User: The target is archemetzincin from the Asgard group: MPRDFKIYYCETITDEVSEHVERFLSDIYQMQFRSVGVRIPRQTSWNTEKNAFDAQMLLNNAQSEGLSFFLWLIEQALIVDNNYVFGYGETIKGTIVSTARMATRTLTAKEVAFHVGIVLGLKPCDGDCLMKVTDSFEVLIQKPSTLCNICTAKFQRVKMRYI

The starting design is a 92-residue minibinder: MKNKQRPGETDEEFSDRLQRENPELEGKSLLDLIIPPKGENIDLSKPPQASFVDDDASEEEILAAFRKLLGLPPDYDFSKFKIVYRKRKKKQ

Predicted structure:
Amino acid sequence: MPRDFKIYYCETITDEVSEHVERFLSDIYQMQFRSVGVRIPRQTSWNTEKNAFDAQMLLNNAQSEGLSFFLWLIEQALIVDNNYVFGYGETIKGTIVSTARMATRTLTAKEVAFHVGIVLGLKPCDGDCLMKVTDSFEVLIQKPSTLCNICTAKFQRVKMRYI
Amino acid sequence: MKNKQRPGETDEEFSDRLQRENPELEGKSLLDLIIPPKGENIDLSKPPQASFVDDDASEEEILAAFRKLLGLPPDYDFSKFKIVYRKRKKKQ
Repeated sequence: MPRDFKIYYCETITDEVSEHVERFLSDIYQMQFRSVGVRIPRQTSWNTEKNAFDAQMLLNNAQSEGLSFFLWLIEQALIVDNNYVFGYGETIKGTIVSTARMATRTLTAKEVAFHVGIVLGLKPCDGDCLMKVTDSFEVLIQKPSTLCNICTAKFQRVKMRYI
Repeated sequence: MKNKQRPGETDEEFSDRLQRENPELEGKSLLDLIIPPKGENIDLSKPPQASFVDDDASEEEILAAFRKLLGLPPDYDFSKFKIVYRKRKKKQ
């Protein structure tokens, strides 16, 4: 485990969203999540036709500045290879998640926690779990806000490995 | 614990060491694709038409909000609209 997990925001994220996400993550993972502040995306990452940032370019730029173990939460839409995504991330390195098409703060927090789990070394789960592979909007809404017992045990093993 | 962050080790240094020592983690990425059904004229480049609804909203209210956010008709059947979780292989 890193000593803390860093969180970056776009300028327009509200305190209501940021505080909800931070509390949600702390409740699930029981580790220090540290709000660093606003990070401005490079405009060269903007795709005018798609009206979205290229998430891979944003992640690569953050990594080139030495960032790791981070979440970057933005309000603009994201694409990867010209396809829209809710989020994009790499294990250990970090993740970028968009609120642009999310209906509620809790659904945003669930999607964020899923991607943060991947960065922390969890894998998608087949069970009734926050880490459940979500193939529809109904499953996204209905899946729990907590890790199942199997993923909880897996996370404790991952946590011991990093601490 | 060989993968513990050391005193004075930066997050970048730890990340690099962790990946070097655990090569099975290298190049593992995940994305969640918002895939409109084939043949439907759904344009996700348009700005969203709505903002958050309350967390205590019913599932029906949440789906109605998603229809507005995705530019869909108010009675759209979400059973046709997929979210695809895809692992991505590292290139080069």

Where does it sit?

Reply: Its first strand runs along target residues 84–91, beside Glu111 and His115. Its second helix covers the target's Ala103, Phe137 and Ile141, while its first lies near target Ile92. All structures, and all verdicts on whether binding rises, falls or holds, are computed rather than measured.

User: What happens to binding in the Leu30→Phe, Leu33→Pro, Phe52→Met variant?

Reply: It likely goes up, so all three edits carry forward. Leu30 touched target Ile118; Phe30 also reaches Gly89, Glu90, Thr95, His115 and Val119, and forms a backbone hydrogen bond with Gly89. Pro33 adds target Val85, and Met52 adds target Ala103. Fuller packing by the ring plausibly helps, though this step isolates no edit.

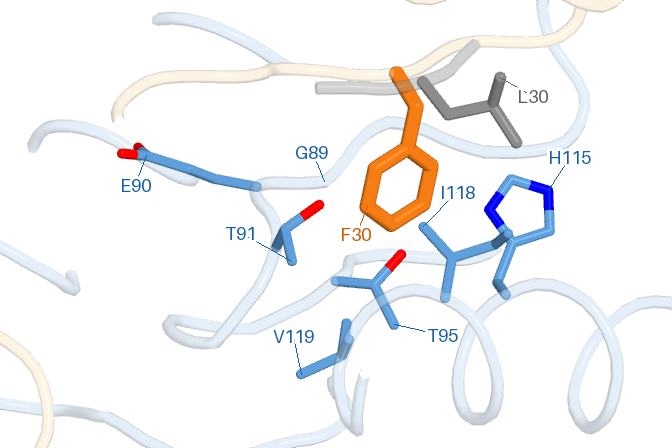
Leu30→Phe near target Gly89, His115 and Ile118, with the old side chain gray, the new orange and target residues blue. In every panel, a dashed line is a polar contact in that particular model; a bond that most other predictions lack is treated as absent in the text.

User: Should I expect Glu12→Gln and Asp32→Val to boost binding?

Reply: No, expect a decline from the best design so far. Asp32 hydrogen-bonds to target Phe86, Gly87 and His115, whereas Val32 here only grazes the site. Gln12 rests against target Gly66. The lost strand pairing may be the cost.

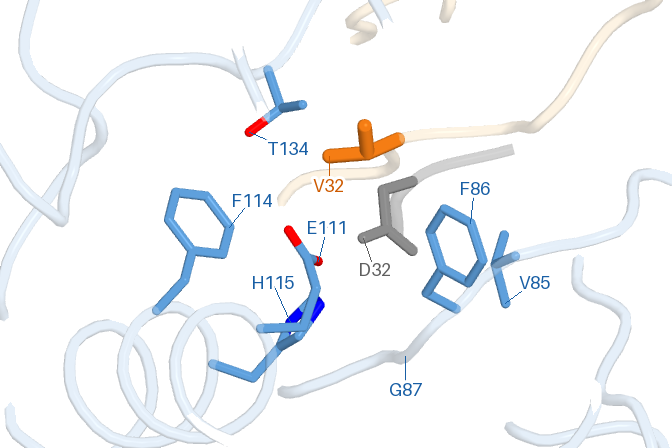
Asp32→Val beside target Phe86, Gly87 and His115.

User: So if I introduce Leu31→Trp with Asp32→Val, does binding go down?

Reply: Yes, it is predicted to drop. Trp31 keeps leucine's contacts with target Val80 and Val85 and adds Tyr88, but Val32 again loses the backbone bonds. The extra packing apparently cannot compensate.

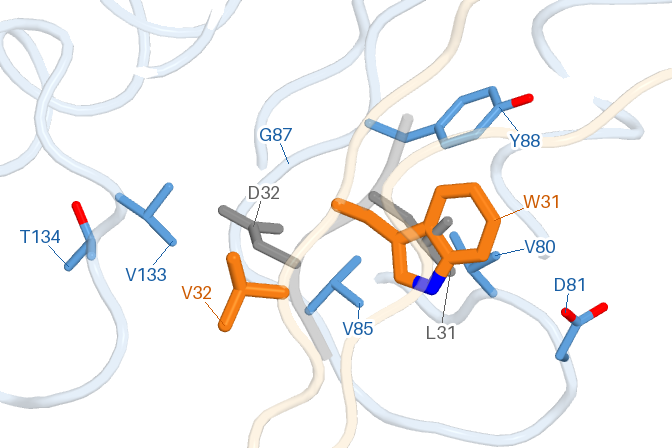
Leu31→Trp and Asp32→Val with target Val80, Val85 and Tyr88.

User: Suppose I introduce Gln5→Leu, Asp32→Val and Met52→Val. What happens to binding?

Reply: Predicted binding decreases. Leu5 gives up a hydrogen bond to target Arg3, and Val32 pairs with target Phe86 but not Gly87. The short Val52 scarcely reaches target residues 102–105, where methionine lay snugly. Any of these losses could matter.

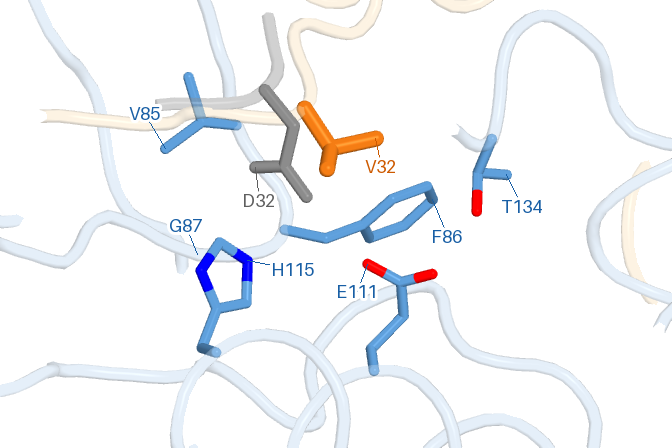
Asp32→Val among target Phe86, Gly87 and Glu111.

User: Would Leu63→Ile and Phe66→Gln likely compromise the binder's hold?

Reply: Yes, they likely would. Phe66 nestles among target Met102, Ala103, Leu107, Phe137 and Ile141. Gln66 hydrogen-bonds to the target backbone but covers less of this greasy patch, and Ile63 nearly lets go of Ile141. The patch seems to prefer hydrophobic bulk.

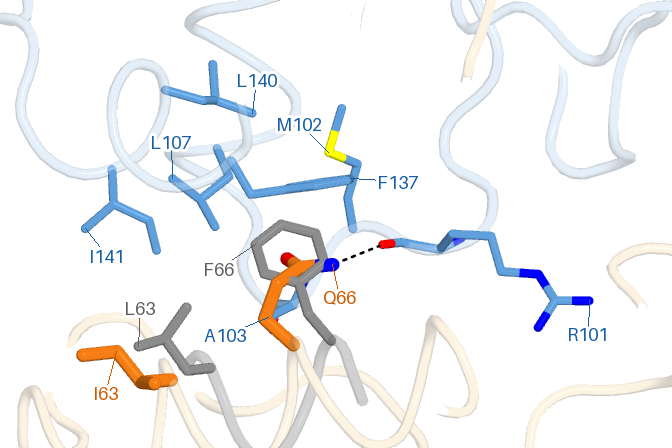
Leu63→Ile and Phe66→Gln facing target Ala103, Phe137 and Ile141.

User: What happens with Ser15→Trp, Pro33→Trp and Leu70→Asp?

Reply: Binding likely falls sharply, and the binder cannot be placed reliably. Previously, Ser15 hydrogen-bonded to target Lys93, Pro33 touched target Asn83 and Val85, and Leu70 lay against target Arg101 and Phe137. Crowding by tryptophans or burial of a charge could be responsible.

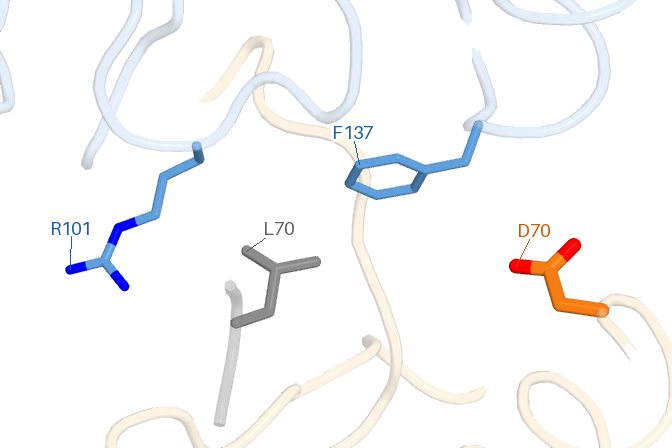
Leu70→Asp, overlaid on the earlier design's pose, with target Arg101 and Phe137.

User: Should I expect a boost from Leu69→Trp and Arg86→Lys?

Reply: No, expect a decline. Trp69 trades leucine's hydrogen bond to target Arg101 for one to Met102 and loses contact with Ala103, suggesting a poorer fit for the large ring. Binder position 86 hardly engages either way.

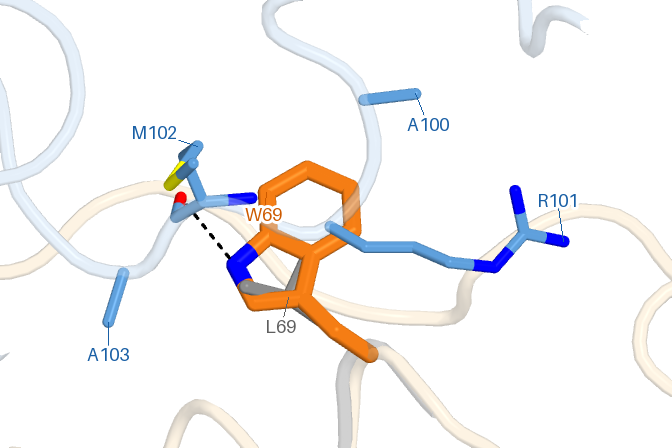
Leu69→Trp against target Arg101, Met102 and Ala103.

User: If I introduce Ser29→Glu with Asp32→Val, does binding go down?

Reply: No, it is predicted to go up, and both edits join the best design so far. Glu29 adds a hydrogen bond to target Tyr88, which serine only touched. Val32 now keeps the backbone pairing with target Phe86 and Gly87, leans on His115, and removes a negative charge near Glu111. Valine appeared in three losing variants, so its value may depend on that pairing staying intact.

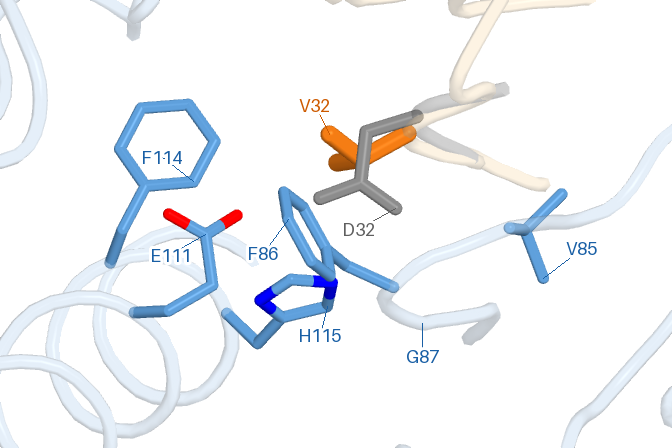
Asp32→Val alongside target Phe86, Gly87, Glu111 and His115.

User: Say I introduce Phe30→Val and Arg88→Asn. What happens?

Reply: Computed binding decreases greatly. Val30 keeps the backbone bond to target Gly89 but no longer reaches Glu90, His115 or Val119. Asn88 forfeits the salt bridge to target Asp81. Both the emptier pocket and the missing charge pair may contribute.

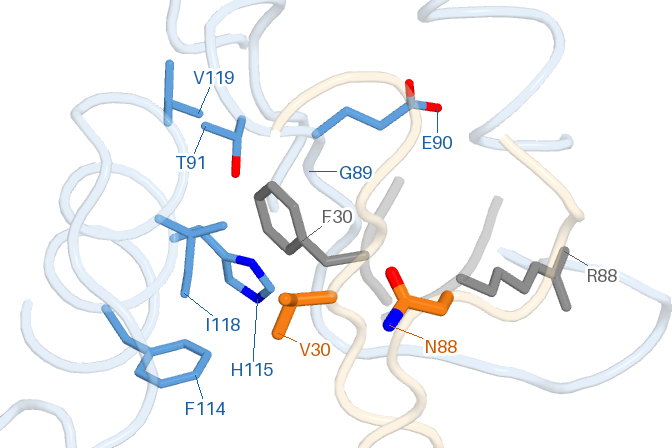
The Phe30→Val, Arg88→Asn variant near target Gly89, Phe114 and Ile118.

User: Would Glu12→Leu, Phe30→Glu and Lys90→Arg compromise the hold?

Reply: Yes, likely severely. Glu30 abandons phenylalanine's pocket and merely brushes target Pro124, as might be expected of a charge facing hydrophobic residues. Arg90 loses lysine's bonds to target Gln63 and Glu90, while Leu12 still touches target Gly66.

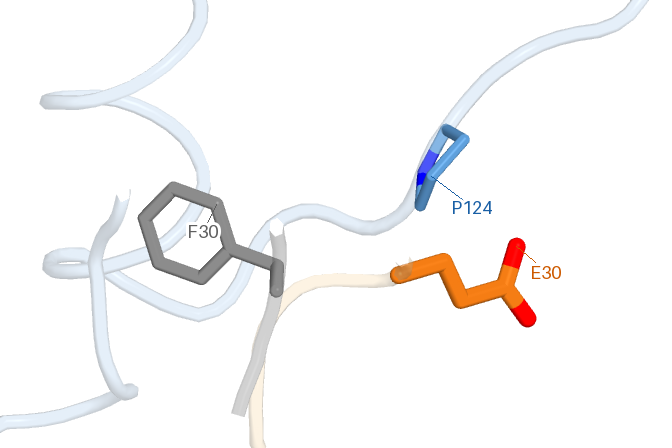
Phe30→Glu near target Pro124, with the old binder overlaid on the new pose.

User: What happens to binding in the Ser15→Tyr, Ile83→Tyr variant?

Reply: It likely goes far down. Tyr15 loses serine's hydrogen bonds to target Ser68 and Lys93. Tyr83 loses isoleucine's packing with target Phe86 and Thr134 and its backbone bond to Asp135. Either ring may be too large for its place.

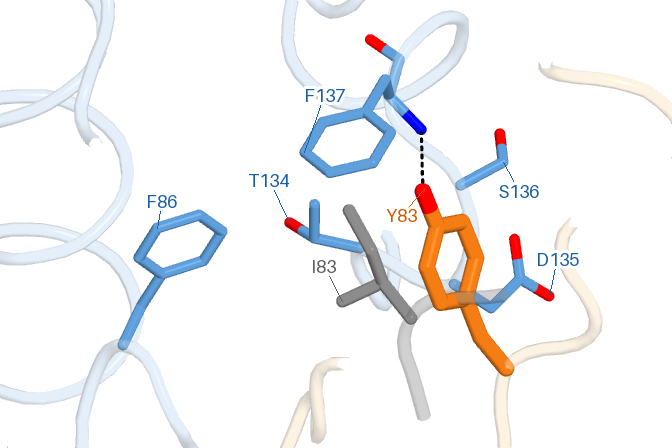
Ile83→Tyr beside target Phe86, Asp135 and Phe137.

User: Should I expect Asp55→Tyr and Leu70→Asp to boost binding?

Reply: No, expect a steep decline, with no dependable placement of the binder. The edits remove an aspartate that hydrogen-bonds to target Thr104 and Thr106, and a leucine covering target Phe137. Both variants with Asp70 lack a reliable pose, which casts suspicion on it without isolating it.

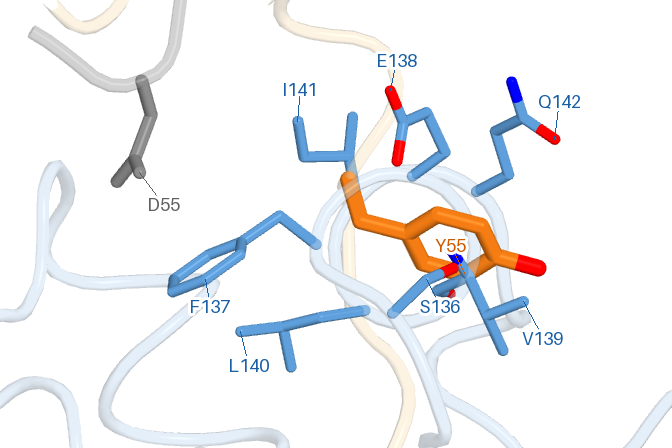
Asp55→Tyr, overlaid on the earlier design's pose, with target Phe137, Ile141 and Gln142.

User: So if I introduce Leu18→Ile and Asn22→Tyr, does binding go down?

Reply: No, predicted binding holds about steady, and neither edit is kept. Ile18 retains target Tyr162 but loses Ile92, and Tyr22 replaces a hydrogen bond to target Arg161 with packing. These exchanges may be minor or may offset each other.

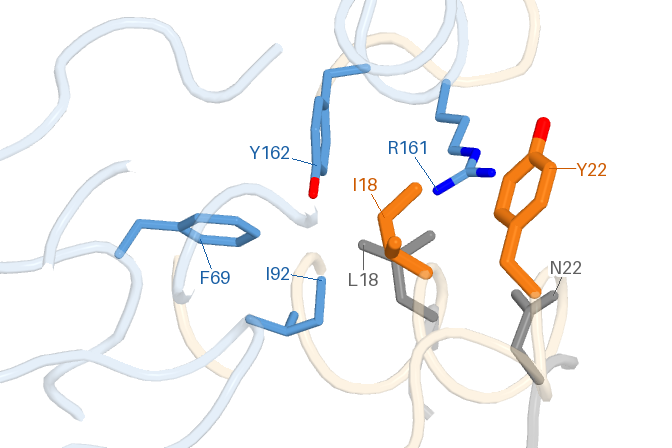
Leu18→Ile and Asn22→Tyr near target Ile92, Arg161 and Tyr162.

User: Suppose I introduce Asn3→Tyr and Phe30→Tyr. What happens?

Reply: Modelled binding decreases sharply. Tyr3 adds a backbone bond to target Met1. Tyr30 keeps target Ile118 but shifts toward Pro124, away from His115 and Val119. Burying a hydroxyl without a partner is costly, which may explain the shift.

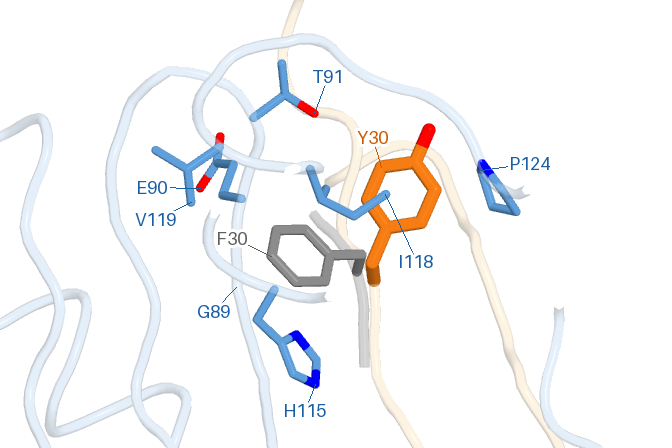
Phe30→Tyr among target His115, Ile118, Val119 and Pro124.

User: Would Gln5→Lys, Phe30→Tyr and Ile83→Leu loosen the hold?

Reply: Yes, probably by a lot. Tyr30 shifts the same way, and Lys5 replaces a hydrogen bond to target Arg3 with a nearby like charge. Leu83 preserves isoleucine's contacts, so the other two edits are likelier causes.

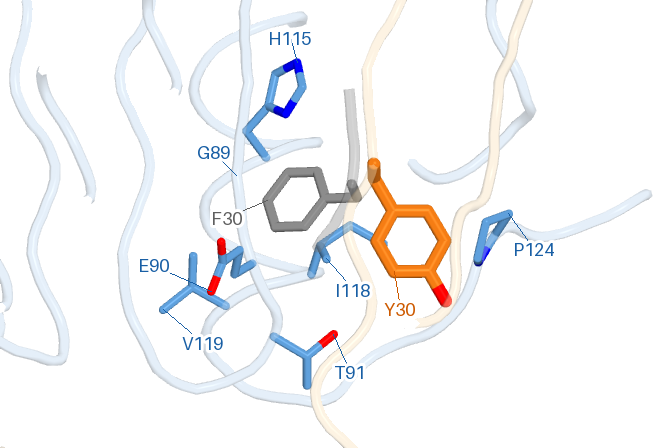
Phe30→Tyr with target Gly89, Ile118 and Pro124.

User: What happens with Gln19→Trp, Val32→Gln and Leu44→Thr?

Reply: Binding likely drops steeply. Gln32 hydrogen-bonds to target Glu111 but loses the pairing with Phe86 and Gly87. Thr44 swaps a bond to target Arg101 for one to Tyr84, and Trp19 makes less contact with target Ile92. New side-chain bonds seem a poor substitute for strand pairing.

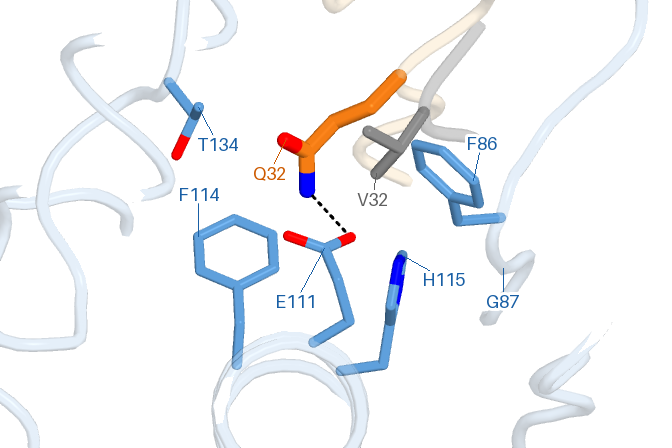
Val32→Gln beside target Phe86, Gly87 and Glu111.

User: Should I expect Gln5→Ile and Val53→Ile to boost binding?

Reply: Yes, a boost is likely, and both edits are kept. Ile5 still touches target Arg3, without glutamine's hydrogen bond, and Ile53 retains the backbone bond to target Ala103. Binder Asp11 gains contacts with target Pro2 and Arg3, but the edited residues' own contacts don't explain the improvement.

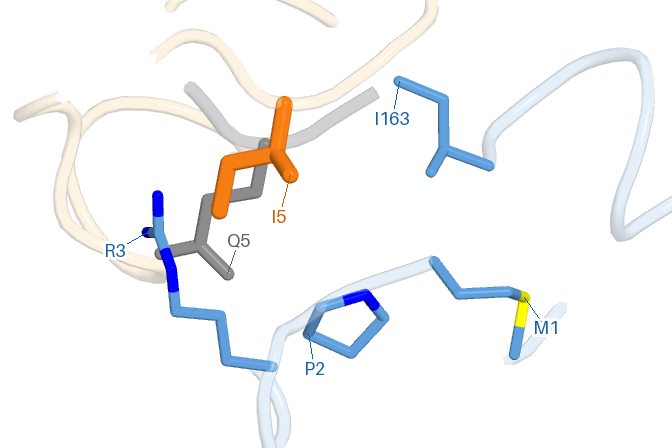
Gln5→Ile near target Pro2 and Arg3.

User: Which design comes out best overall?

Reply: This one, predicted to bind far better than the start: MKNKIRPGETDEEFSDRLQRENPELEGKEFLVPIIPPKGENIDLSKPPQASMIDDDASEEEILAAFRKLLGLPPDYDFSKFKIVYRKRKKKQ

It carries Gln5→Ile, Ser29→Glu, Leu30→Phe, Asp32→Val, Leu33→Pro, Phe52→Met and Val53→Ile, and its interface is modelled with confidence.

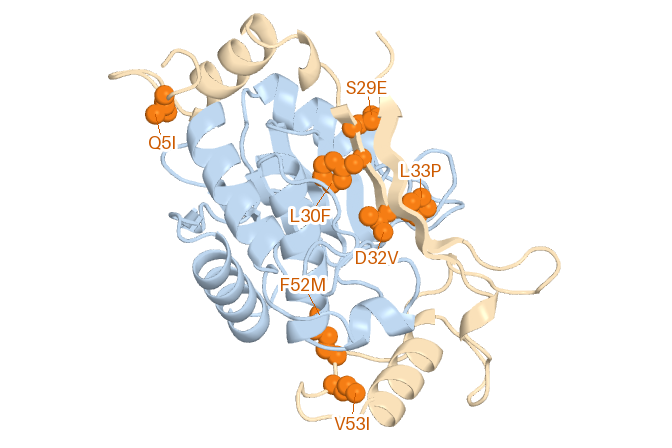
The final complex, with the target pale blue, the binder pale orange and side chains changed from the start as orange spheres.

User: What does this target want from a binder?

Reply: The predictions favor a strand paired with target Phe86, Gly87 and Gly89. Along it, they favor phenylalanine at binder position 30, against target His115, Ile118 and Val119, and Val32 together with Glu29, which bonds to target Tyr88.

Elsewhere, they favor hydrophobic Met52, Phe66, Leu69, Leu70 and Ile83 over the surface around target Ala103 and Phe137. Polar links come from binder Ser15, Asp55 and Arg88 to target Lys93, Thr106 and Asp81, respectively.

Because edits came in groups, individual blame is tentative. Still, the predictions argue against small, charged or hydroxyl-bearing residues at binder position 30, polar ones at 66 and 70, large rings at 15, 69 and 83, and anything that unzips the strand at 32.